User: The target is the antirepressor protein C-terminal domain-containing protein from a termite gut metagenome.

Target sequence: METGITLQQMDALKCAIGYRPYRVENGIHVSTRNWCGYRQEMPFWEDLVVKGYATKRLHRLFNETVYSLSESGIKYLENVLSVKIKIS

Starting nanobody, numbered sequentially: DVQLVESGGGLVQAGGSLRVSCAASGRTVSTYHIGWFRQAPGKEREFVAAIIWDIGRAYYADSVKGRFTISRDSAKNTVYLQMNSLKPEDTAVYYCAAGRGIDIDYLVKPNKQDYWGQGTQVTVSS

Here is the predicted structure of the unmutated complex.
Amino acid sequence: METGITLQQMDALKCAIGYRPYRVENGIHVSTRNWCGYRQEMPFWEDLVVKGYATKRLHRLFNETVYSLSESGIKYLENVLSVKIKIS
Amino acid sequence: DVQLVESGGGLVQAGGSLRVSCAASGRTVSTYHIGWFRQAPGKEREFVAAIIWDIGRAYYADSVKGRFTISRDSAKNTVYLQMNSLKPEDTAVYYCAAGRGIDIDYLVKPNKQDYWGQGTQVTVSS
């Protein structure tokens, strides 16, 4: 099955949840964040939203488009990285 | 646990500058955002600035944009708030806070912070 995403998109998904390989314990990465904000819509994140791996919203206080991983995006990362991801 | 110790508060004339520091110690500070809040007498604690430790991204309240800069020194586990062009309205106790920002809204909500310092007084005279 093709992943259909770029290295930039993979890095973006990891960054949004603060993924660090050294934080994986017993096959589990505990993530304390699930968002990344930008001053405008970003084409590479918009593609992730279209593919169902991310959601977005406008954050009025900071005037940013905020992207987050969906359940499908989390499951996609879990499969690719061979870890469980727990959003805490 | 994370422990936070503020320092650098004091008295400064309007238009002046001051830098306050927040030394963090404890487990895995990199998994937290670190922020500054302030509380003037008779007012609620309000958001000033925050930094996302692992990526270094900063956010500011509108009232301080362009005047205050938050930064971090990873080697010292310390967050700084450089306050320029100070106004009497900036007079407050400044608190350092650490939290886990599952949602971006957690950055600005006092009740969403996990750890607090004891505060440092900043007084801006006319």
């Amino acid at each position: 099955m093709e992943t259909g995403i770029t290295l930039q998109q993979m890095d973006a998904l990891k960054c949004a949840i603060g993924y660090r390989p050294y934080r994986v314990e017993n096959g589990i990465h505990v993530s304390t964040r699930n968002w990344c904000g930008y001053r405008q819509e970003m084409p590479f994140w918009e593609d992730l939203v279209v593919k169902g791996y991310a959601t977005k919203r406008l954050h009025r206080l900071f005037n940013e488009t905020v992207y987050s991983l969906s359940e499908s995006g989390i499951k996609y990362l879990e499969n690719v990285l061979s870890v469980k991801i727990k959003i805490s | 646990d994370v422990q936070l110790v503020e320092s650098g508060g004091g008295l400064v004339q309007a238009g002046g500058s001051l830098r306050v520091s927040c030394a963090a110690s404890g487990r895995t500070v990199s998994t937290y955002h670190i922020g500054w809040f302030r509380q003037a007498p008779g007012k609620e604690r309000e958001f000033v600035a925050a930094i996302i430790w692992d990526i270094g991204r900063a956010y500011y309240a509108d009232s301080v944009k362009g005047r205050f800069t938050i930064s971090r020194d990873s080697a010292k586990n310390t967050v700084y708030l450089q306050m320029n062009s100070l106004k009497p309205e900036d007079t407050a106790v400044y608190y350092c806070a650490a939290g886990r920002g599952i949602d971006i809204d957690y950055l600005v909500k006092p009740n969403k912070q996990d750890y607090w310092g004891q505060g440092t007084q900043v007084t801006v005279s006319s």

Model: All structures here, and all verdicts on whether binding rises, falls or holds, are computed rather than measured.

User: The binder's Arg57, in CDR2, hydrogen-bonds to the target's Gly37 backbone and forms a salt bridge with Glu64. Its Ile104, in CDR3, packs against target Trp35, His59, Phe62 and Val66. Is Arg57→Pro + Ile104→Val likely to hurt?

Model: Yes, predicted binding is far weaker, with no reliable placement on the target. Proline cannot make arginine's polar contacts and may distort the loop, but this pair cannot apportion blame.

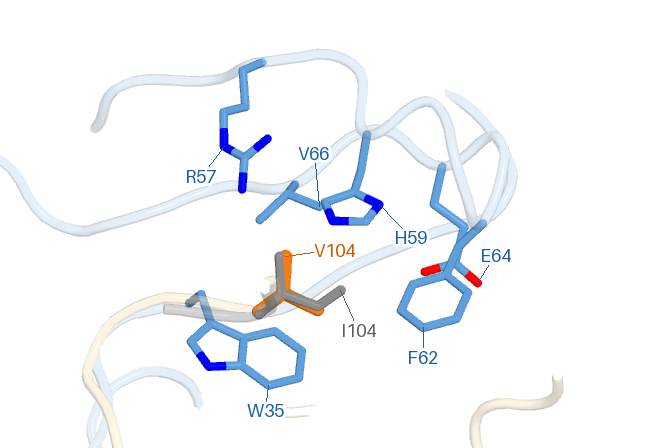
Ile104→Val near target Trp35, His59, Phe62 and Val66, with the old side chain gray, the new orange and target residues blue. Only one of the repeated predictions is pictured each time, with dashes for its possible hydrogen bonds; only those that persist from model to model count as bonds in the text.

User: What is expected from Ile104→Val alone, against those same four target residues?

Model: Binding is likely impaired relative to the incumbent, still the starting nanobody. Valine reaches all four but, being one carbon smaller, probably fills this largely hydrophobic patch less snugly.

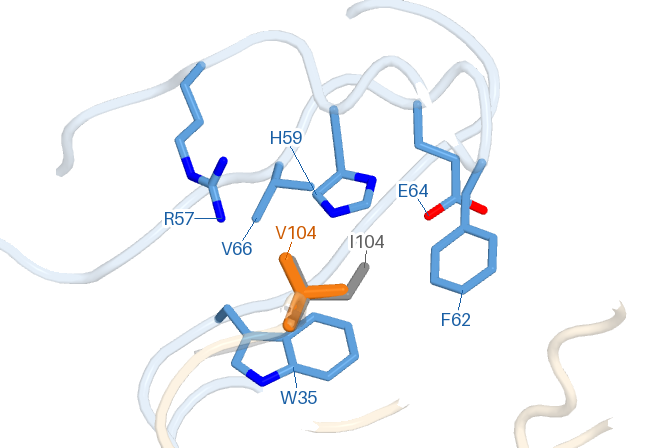
Ile104→Val with target Trp35, His59, Phe62 and Val66.

User: The binder's Gly101, in CDR3, makes backbone hydrogen bonds with target Thr32 and Trp35. Gly101→Gln: gain, loss or wash?

Model: A predicted wash, so the incumbent stays. Glutamine packs against and hydrogen-bonds to target Arg33 but gives up the Thr32 bond, and these changes may cancel.

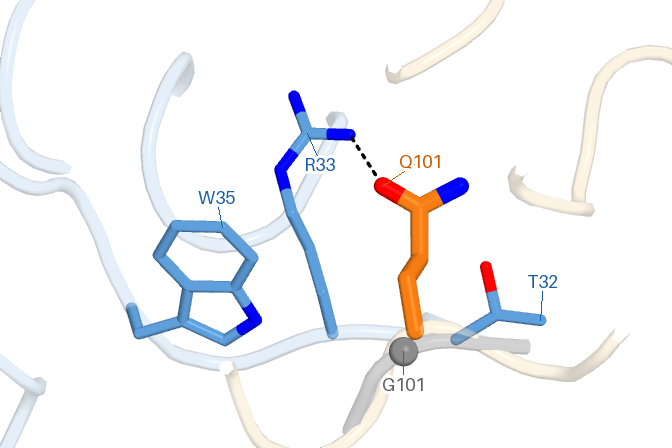
Gly101→Gln with target Thr32, Arg33 and Trp35.

User: The binder's Thr31, in CDR1, rests on target Arg23 and bonds to Thr32 through its backbone. Would Thr31→Tyr + Gly101→Ala give a better binder?

Model: Yes, a better one is predicted, and it becomes the incumbent. Tyrosine adds packing against Thr32, while alanine keeps both of glycine's backbone bonds and may steady the loop. This design alone cannot separate their effects.

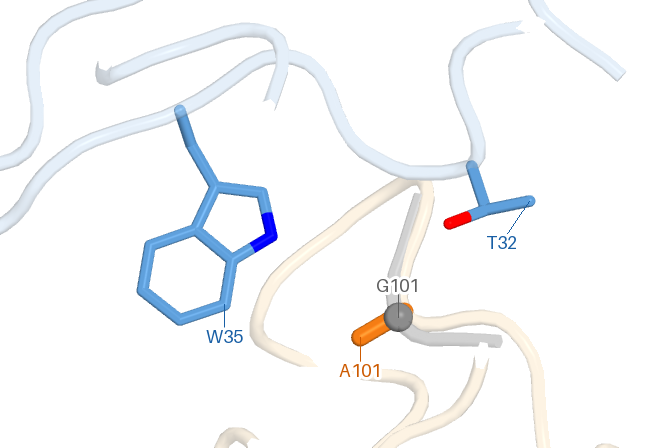
Gly101→Ala with target Thr32 and Trp35.

User: Back to the binder's Ile104, against target Trp35, His59, Phe62 and Val66. Is Ile104→Leu likely to hurt?

Model: Yes, it likely does. Leucine misses Val66, and the binder's Leu107 loses contact with Trp35. Leucine and isoleucine are the same size, so branching appears to matter too.

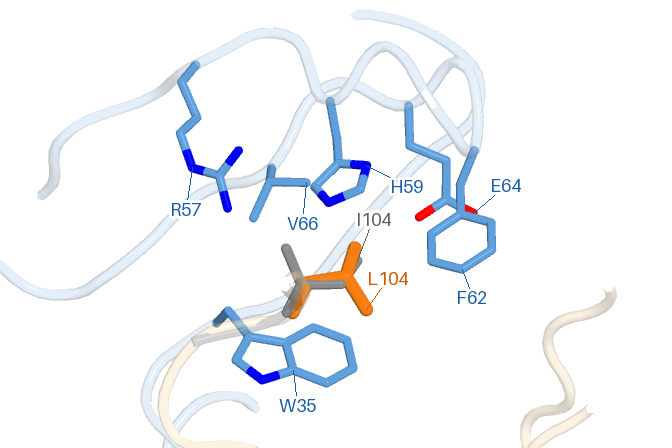
Ile104→Leu with target Trp35, His59, Phe62 and Val66.

User: The binder's Ala101 bonds to target Thr32 and Trp35, while its Asp105, in CDR3, forms a salt bridge with target Arg57 and a hydrogen bond with His59. What is expected from Ala101→Phe + Asp105→Lys?

Model: Binding is likely far weaker than the incumbent's. Phenylalanine leans on Trp35 without either backbone bond, and lysine only grazes His59. Binder Ser30 and Leu107 also lose contacts. Bulk at 101 and a positive charge near target Arg57 could both contribute.

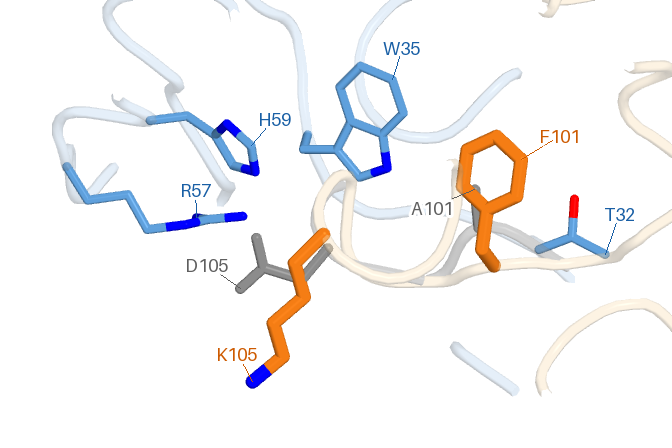
Ala101→Phe + Asp105→Lys with target Thr32, Trp35, Arg57 and His59.

User: The binder's Ile55, in CDR2, only brushes target Cys15 and Arg33. Ile55→Leu: gain, loss or wash?

Model: A wash in the predictions, so it is not kept. Leucine packs against Arg33, but the binder's Ile102 loses a backbone bond to target Asn34, perhaps offsetting that.

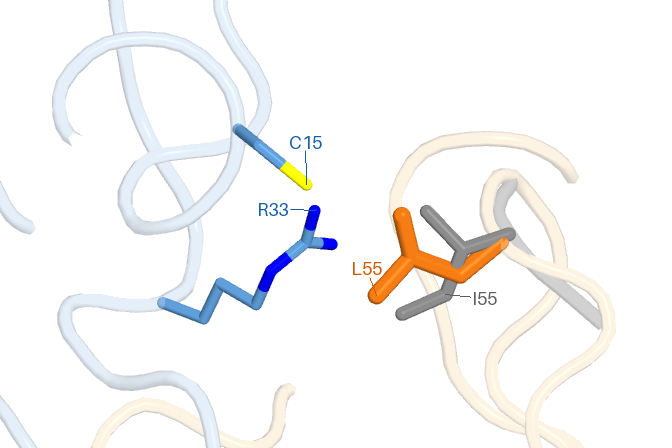
Ile55→Leu with target Cys15 and Arg33.

User: The binder's Asp103, in CDR3, forms a salt bridge with target Arg57. Would Asp103→Ser give a better binder?

Model: No, an equivalent one is expected, and the incumbent stands. Serine makes only glancing contact with target Trp35 and Arg57. The bridge seems dispensable, perhaps because the binder's Asp105 also pairs with that arginine.

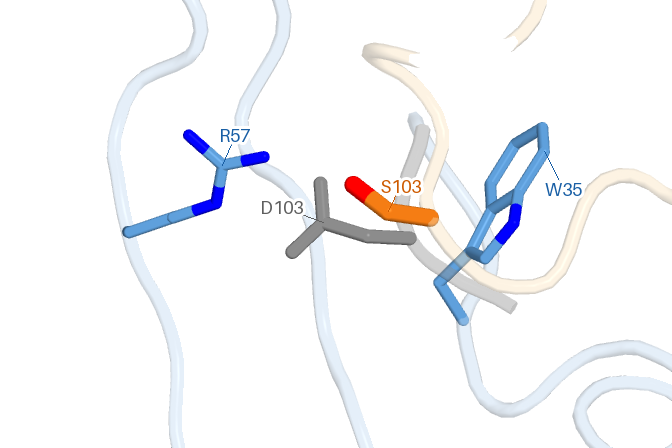
Asp103→Ser with target Trp35 and Arg57.

User: The binder's Tyr31 lies against target Arg23 and Thr32, and its Asp105 engages target Arg57 and His59. Is Tyr31→His + Asp105→Val likely to hurt?

Model: Yes, predicted binding weakens. Histidine gains a hydrogen bond to Arg23 but stops packing against Thr32, and valine scarcely reaches His59. Binder Leu107 leaves Trp35, and binder Arg57 sits near the like-charged target Arg39. The lost salt bridge is a plausible cause, though not an isolated one.

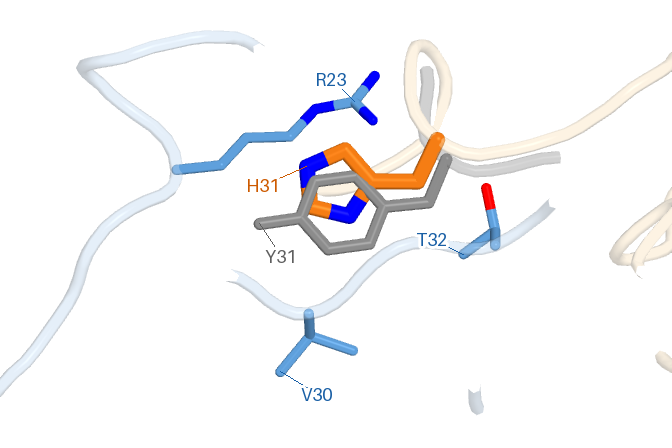
Tyr31→His with target Arg23, Val30 and Thr32.

User: The binder's Tyr59, in CDR2, packs against target Trp35, Phe62 and Glu64 and hydrogen-bonds to Glu64. Its Ile104 shares Trp35 and Phe62. What is expected from Tyr59→Asn + Ile104→Phe?

Model: Binding is likely to be severely impaired, and no convincing complex emerges. Asparagine removes a broad aromatic surface, while phenylalanine may overcrowd isoleucine's space. Either could be responsible.

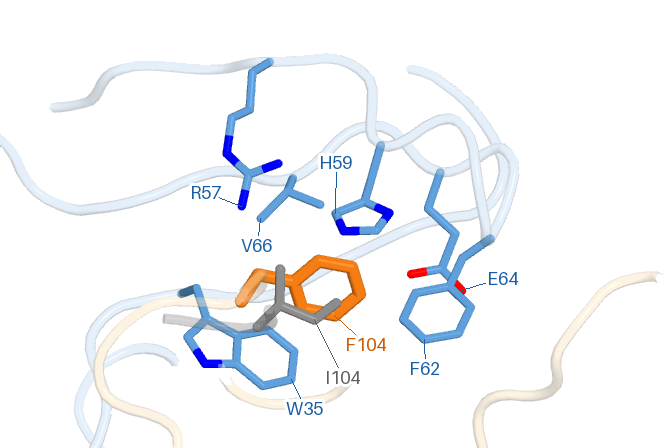
Ile104→Phe with target Trp35, His59, Phe62 and Val66.

User: The binder's Tyr31 still contacts target Arg23 and Thr32. The reversion Tyr31→Thr: gain, loss or wash?

Model: A computed wash, so tyrosine stays. Threonine keeps the Arg23 packing and the backbone bond to Thr32, although the Thr32 packing and binder Ser30's bond to Arg23 disappear. Only Ala101 distinguishes this design from the start, so it probably supplies the earlier gain.

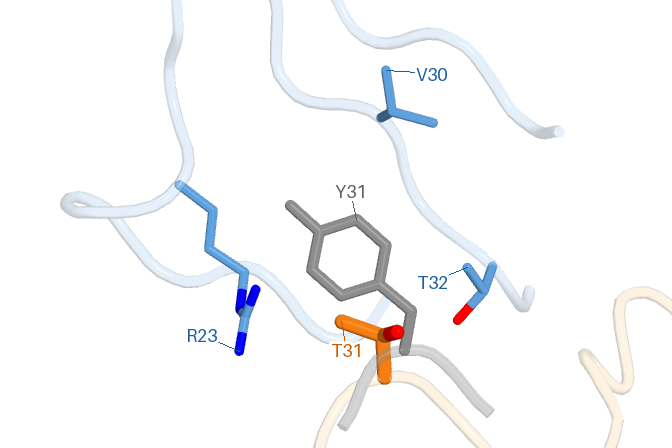
Tyr31→Thr with target Arg23, Val30 and Thr32.

User: In CDR3, the binder's Ile102 makes backbone bonds with target Thr32 and Asn34 and touches Ser88, while Leu107 rests on Trp35. Would Ile102→Phe + Leu107→Arg give a better binder?

Model: No, a far worse one is predicted, with no dependable binding arrangement. The ring might disrupt the backbone pairing, or arginine might suit the hydrophobic patch poorly.

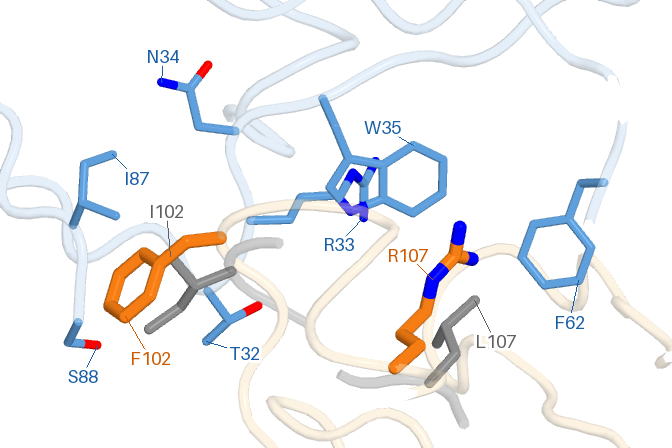
Ile102→Phe + Leu107→Arg with target Thr32, Asn34, Trp35 and Ser88.

User: The binder's Asp54, in CDR2, forms salt bridges with target Arg20 and Arg33. Is Asp54→Thr likely to hurt?

Model: Yes, it likely hurts. Threonine still hydrogen-bonds to both, reaching Arg20 through a backbone bond, and binder Ser30 loses its bond to Arg23. A neutral residue is probably a poor substitute for a negative charge between two arginines.

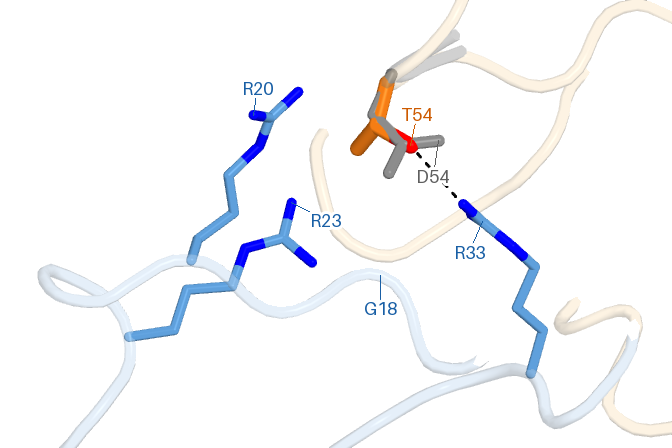
Asp54→Thr with target Gly18, Arg20, Arg23 and Arg33.

User: In the incumbent, the binder's Arg57 bonds to the target's Gly37 backbone but lacks its original bridge to Glu64. What is expected from Arg57→Lys?

Model: Binding is likely improved, and this becomes the incumbent. Lysine keeps the Gly37 bond and restores the Glu64 salt bridge, perhaps because its compact charged tip fits between them more easily.

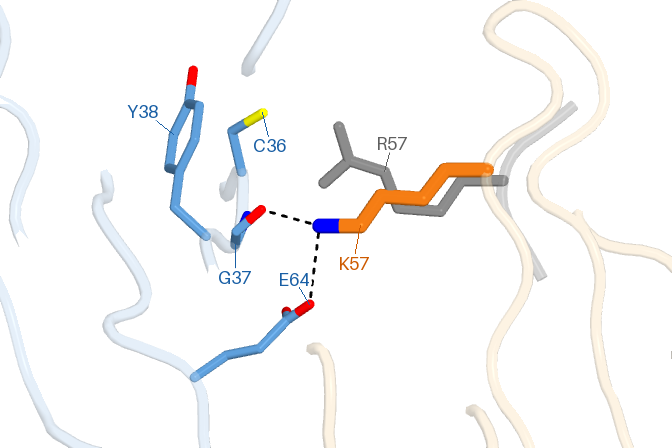
Arg57→Lys with target Cys36, Gly37, Tyr38 and Glu64.

User: The binder's Asp103 still pairs with target Arg57. Asp103→Ile: gain, loss or wash?

Model: A predicted gain, making this the incumbent. The contacts do not explain it: the bridge is gone, isoleucine only skims target Trp35, and binder Ala101 loses its Thr32 bond and its packing against Trp35. Serine's neutral result suggests that removing the charge is not enough, so isoleucine may help shape the loop.

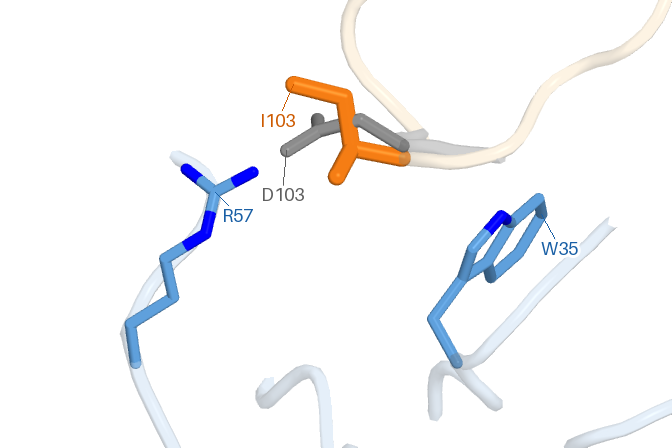
Asp103→Ile with target Trp35 and Arg57.

User: The binder's Tyr31 continues to pack against target Arg23 and Thr32. Would Tyr31→Ser give a better binder?

Model: No, the prediction is an equivalent one, so the incumbent holds. Serine trades that packing for a hydrogen bond to Arg23 and keeps the backbone bond to Thr32, suggesting that the ring is optional.

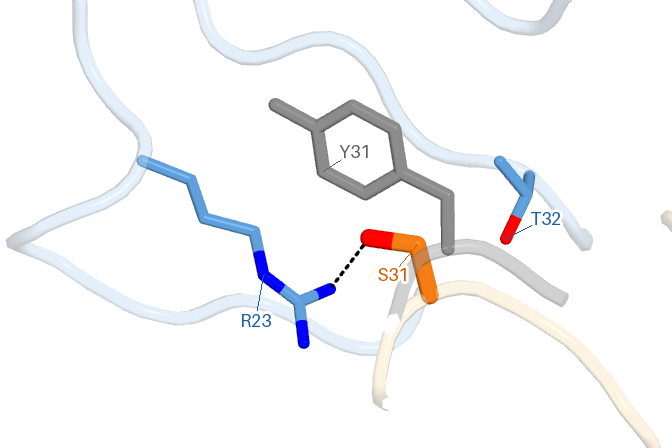
Tyr31→Ser with target Arg23 and Thr32.

User: At that same spot beside target Arg23 and Thr32, is Tyr31→Arg likely to hurt?

Model: No, binding probably stays about the same, and tyrosine remains. Arginine packs against Arg23 despite their like charges and keeps the backbone bond to Thr32. That bond, shared by every variant here, may matter more than the side chain.

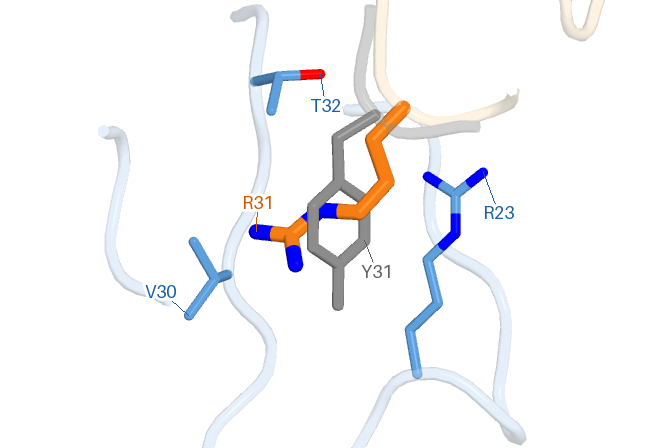
Tyr31→Arg with target Arg23, Val30 and Thr32.

User: Which design is best overall?

Model: The one carrying Thr31→Tyr + Arg57→Lys + Gly101→Ala + Asp103→Ile. It is predicted to bind far better than the start, with a confidently modelled interface.

Its sequence: DVQLVESGGGLVQAGGSLRVSCAASGRTVSYYHIGWFRQAPGKEREFVAAIIWDIGKAYYADSVKGRFTISRDSAKNTVYLQMNSLKPEDTAVYYCAAGRAIIIDYLVKPNKQDYWGQGTQVTVSS

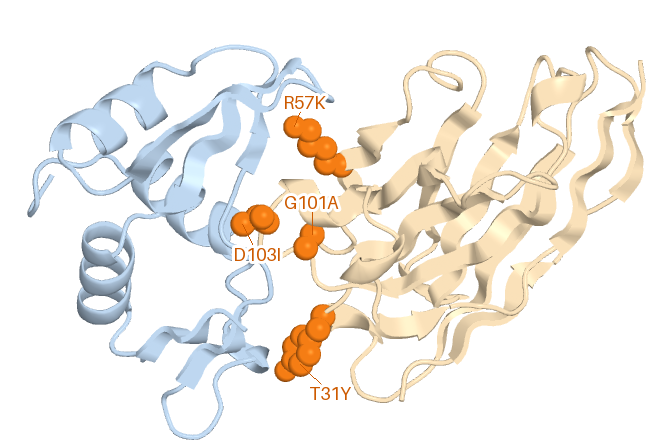
The whole final complex, with the target pale blue, the binder pale orange and side chains that differ from the start as orange spheres.

User: What does this target want from a binder?

Model: The predictions favor close hydrophobic packing around target Trp35 and Phe62. Binder Ile104 is central, joined by Tyr59, Ile52, Leu107, Val108 and framework Phe47, though those five are not tested singly.

Around that patch, they favor a negative Asp54 between target Arg20 and Arg33, Lys57 reaching target Gly37 and Glu64, and probably Asp105 facing target Arg57. In CDR3, they favor a small Ala101, backbone pairing of Ile102 with target Thr32 and Asn34, and isoleucine at 103. Binder position 31 accepts varied side chains, and 55 takes isoleucine or leucine.

They argue against shrinking or reshaping Ile104 and against neutralizing Asp54. Proline at 57, asparagine at 59, phenylalanine at 101, 102 or 104, lysine or valine at 105 and arginine at 107 also warrant caution, although each appears only in a paired replacement.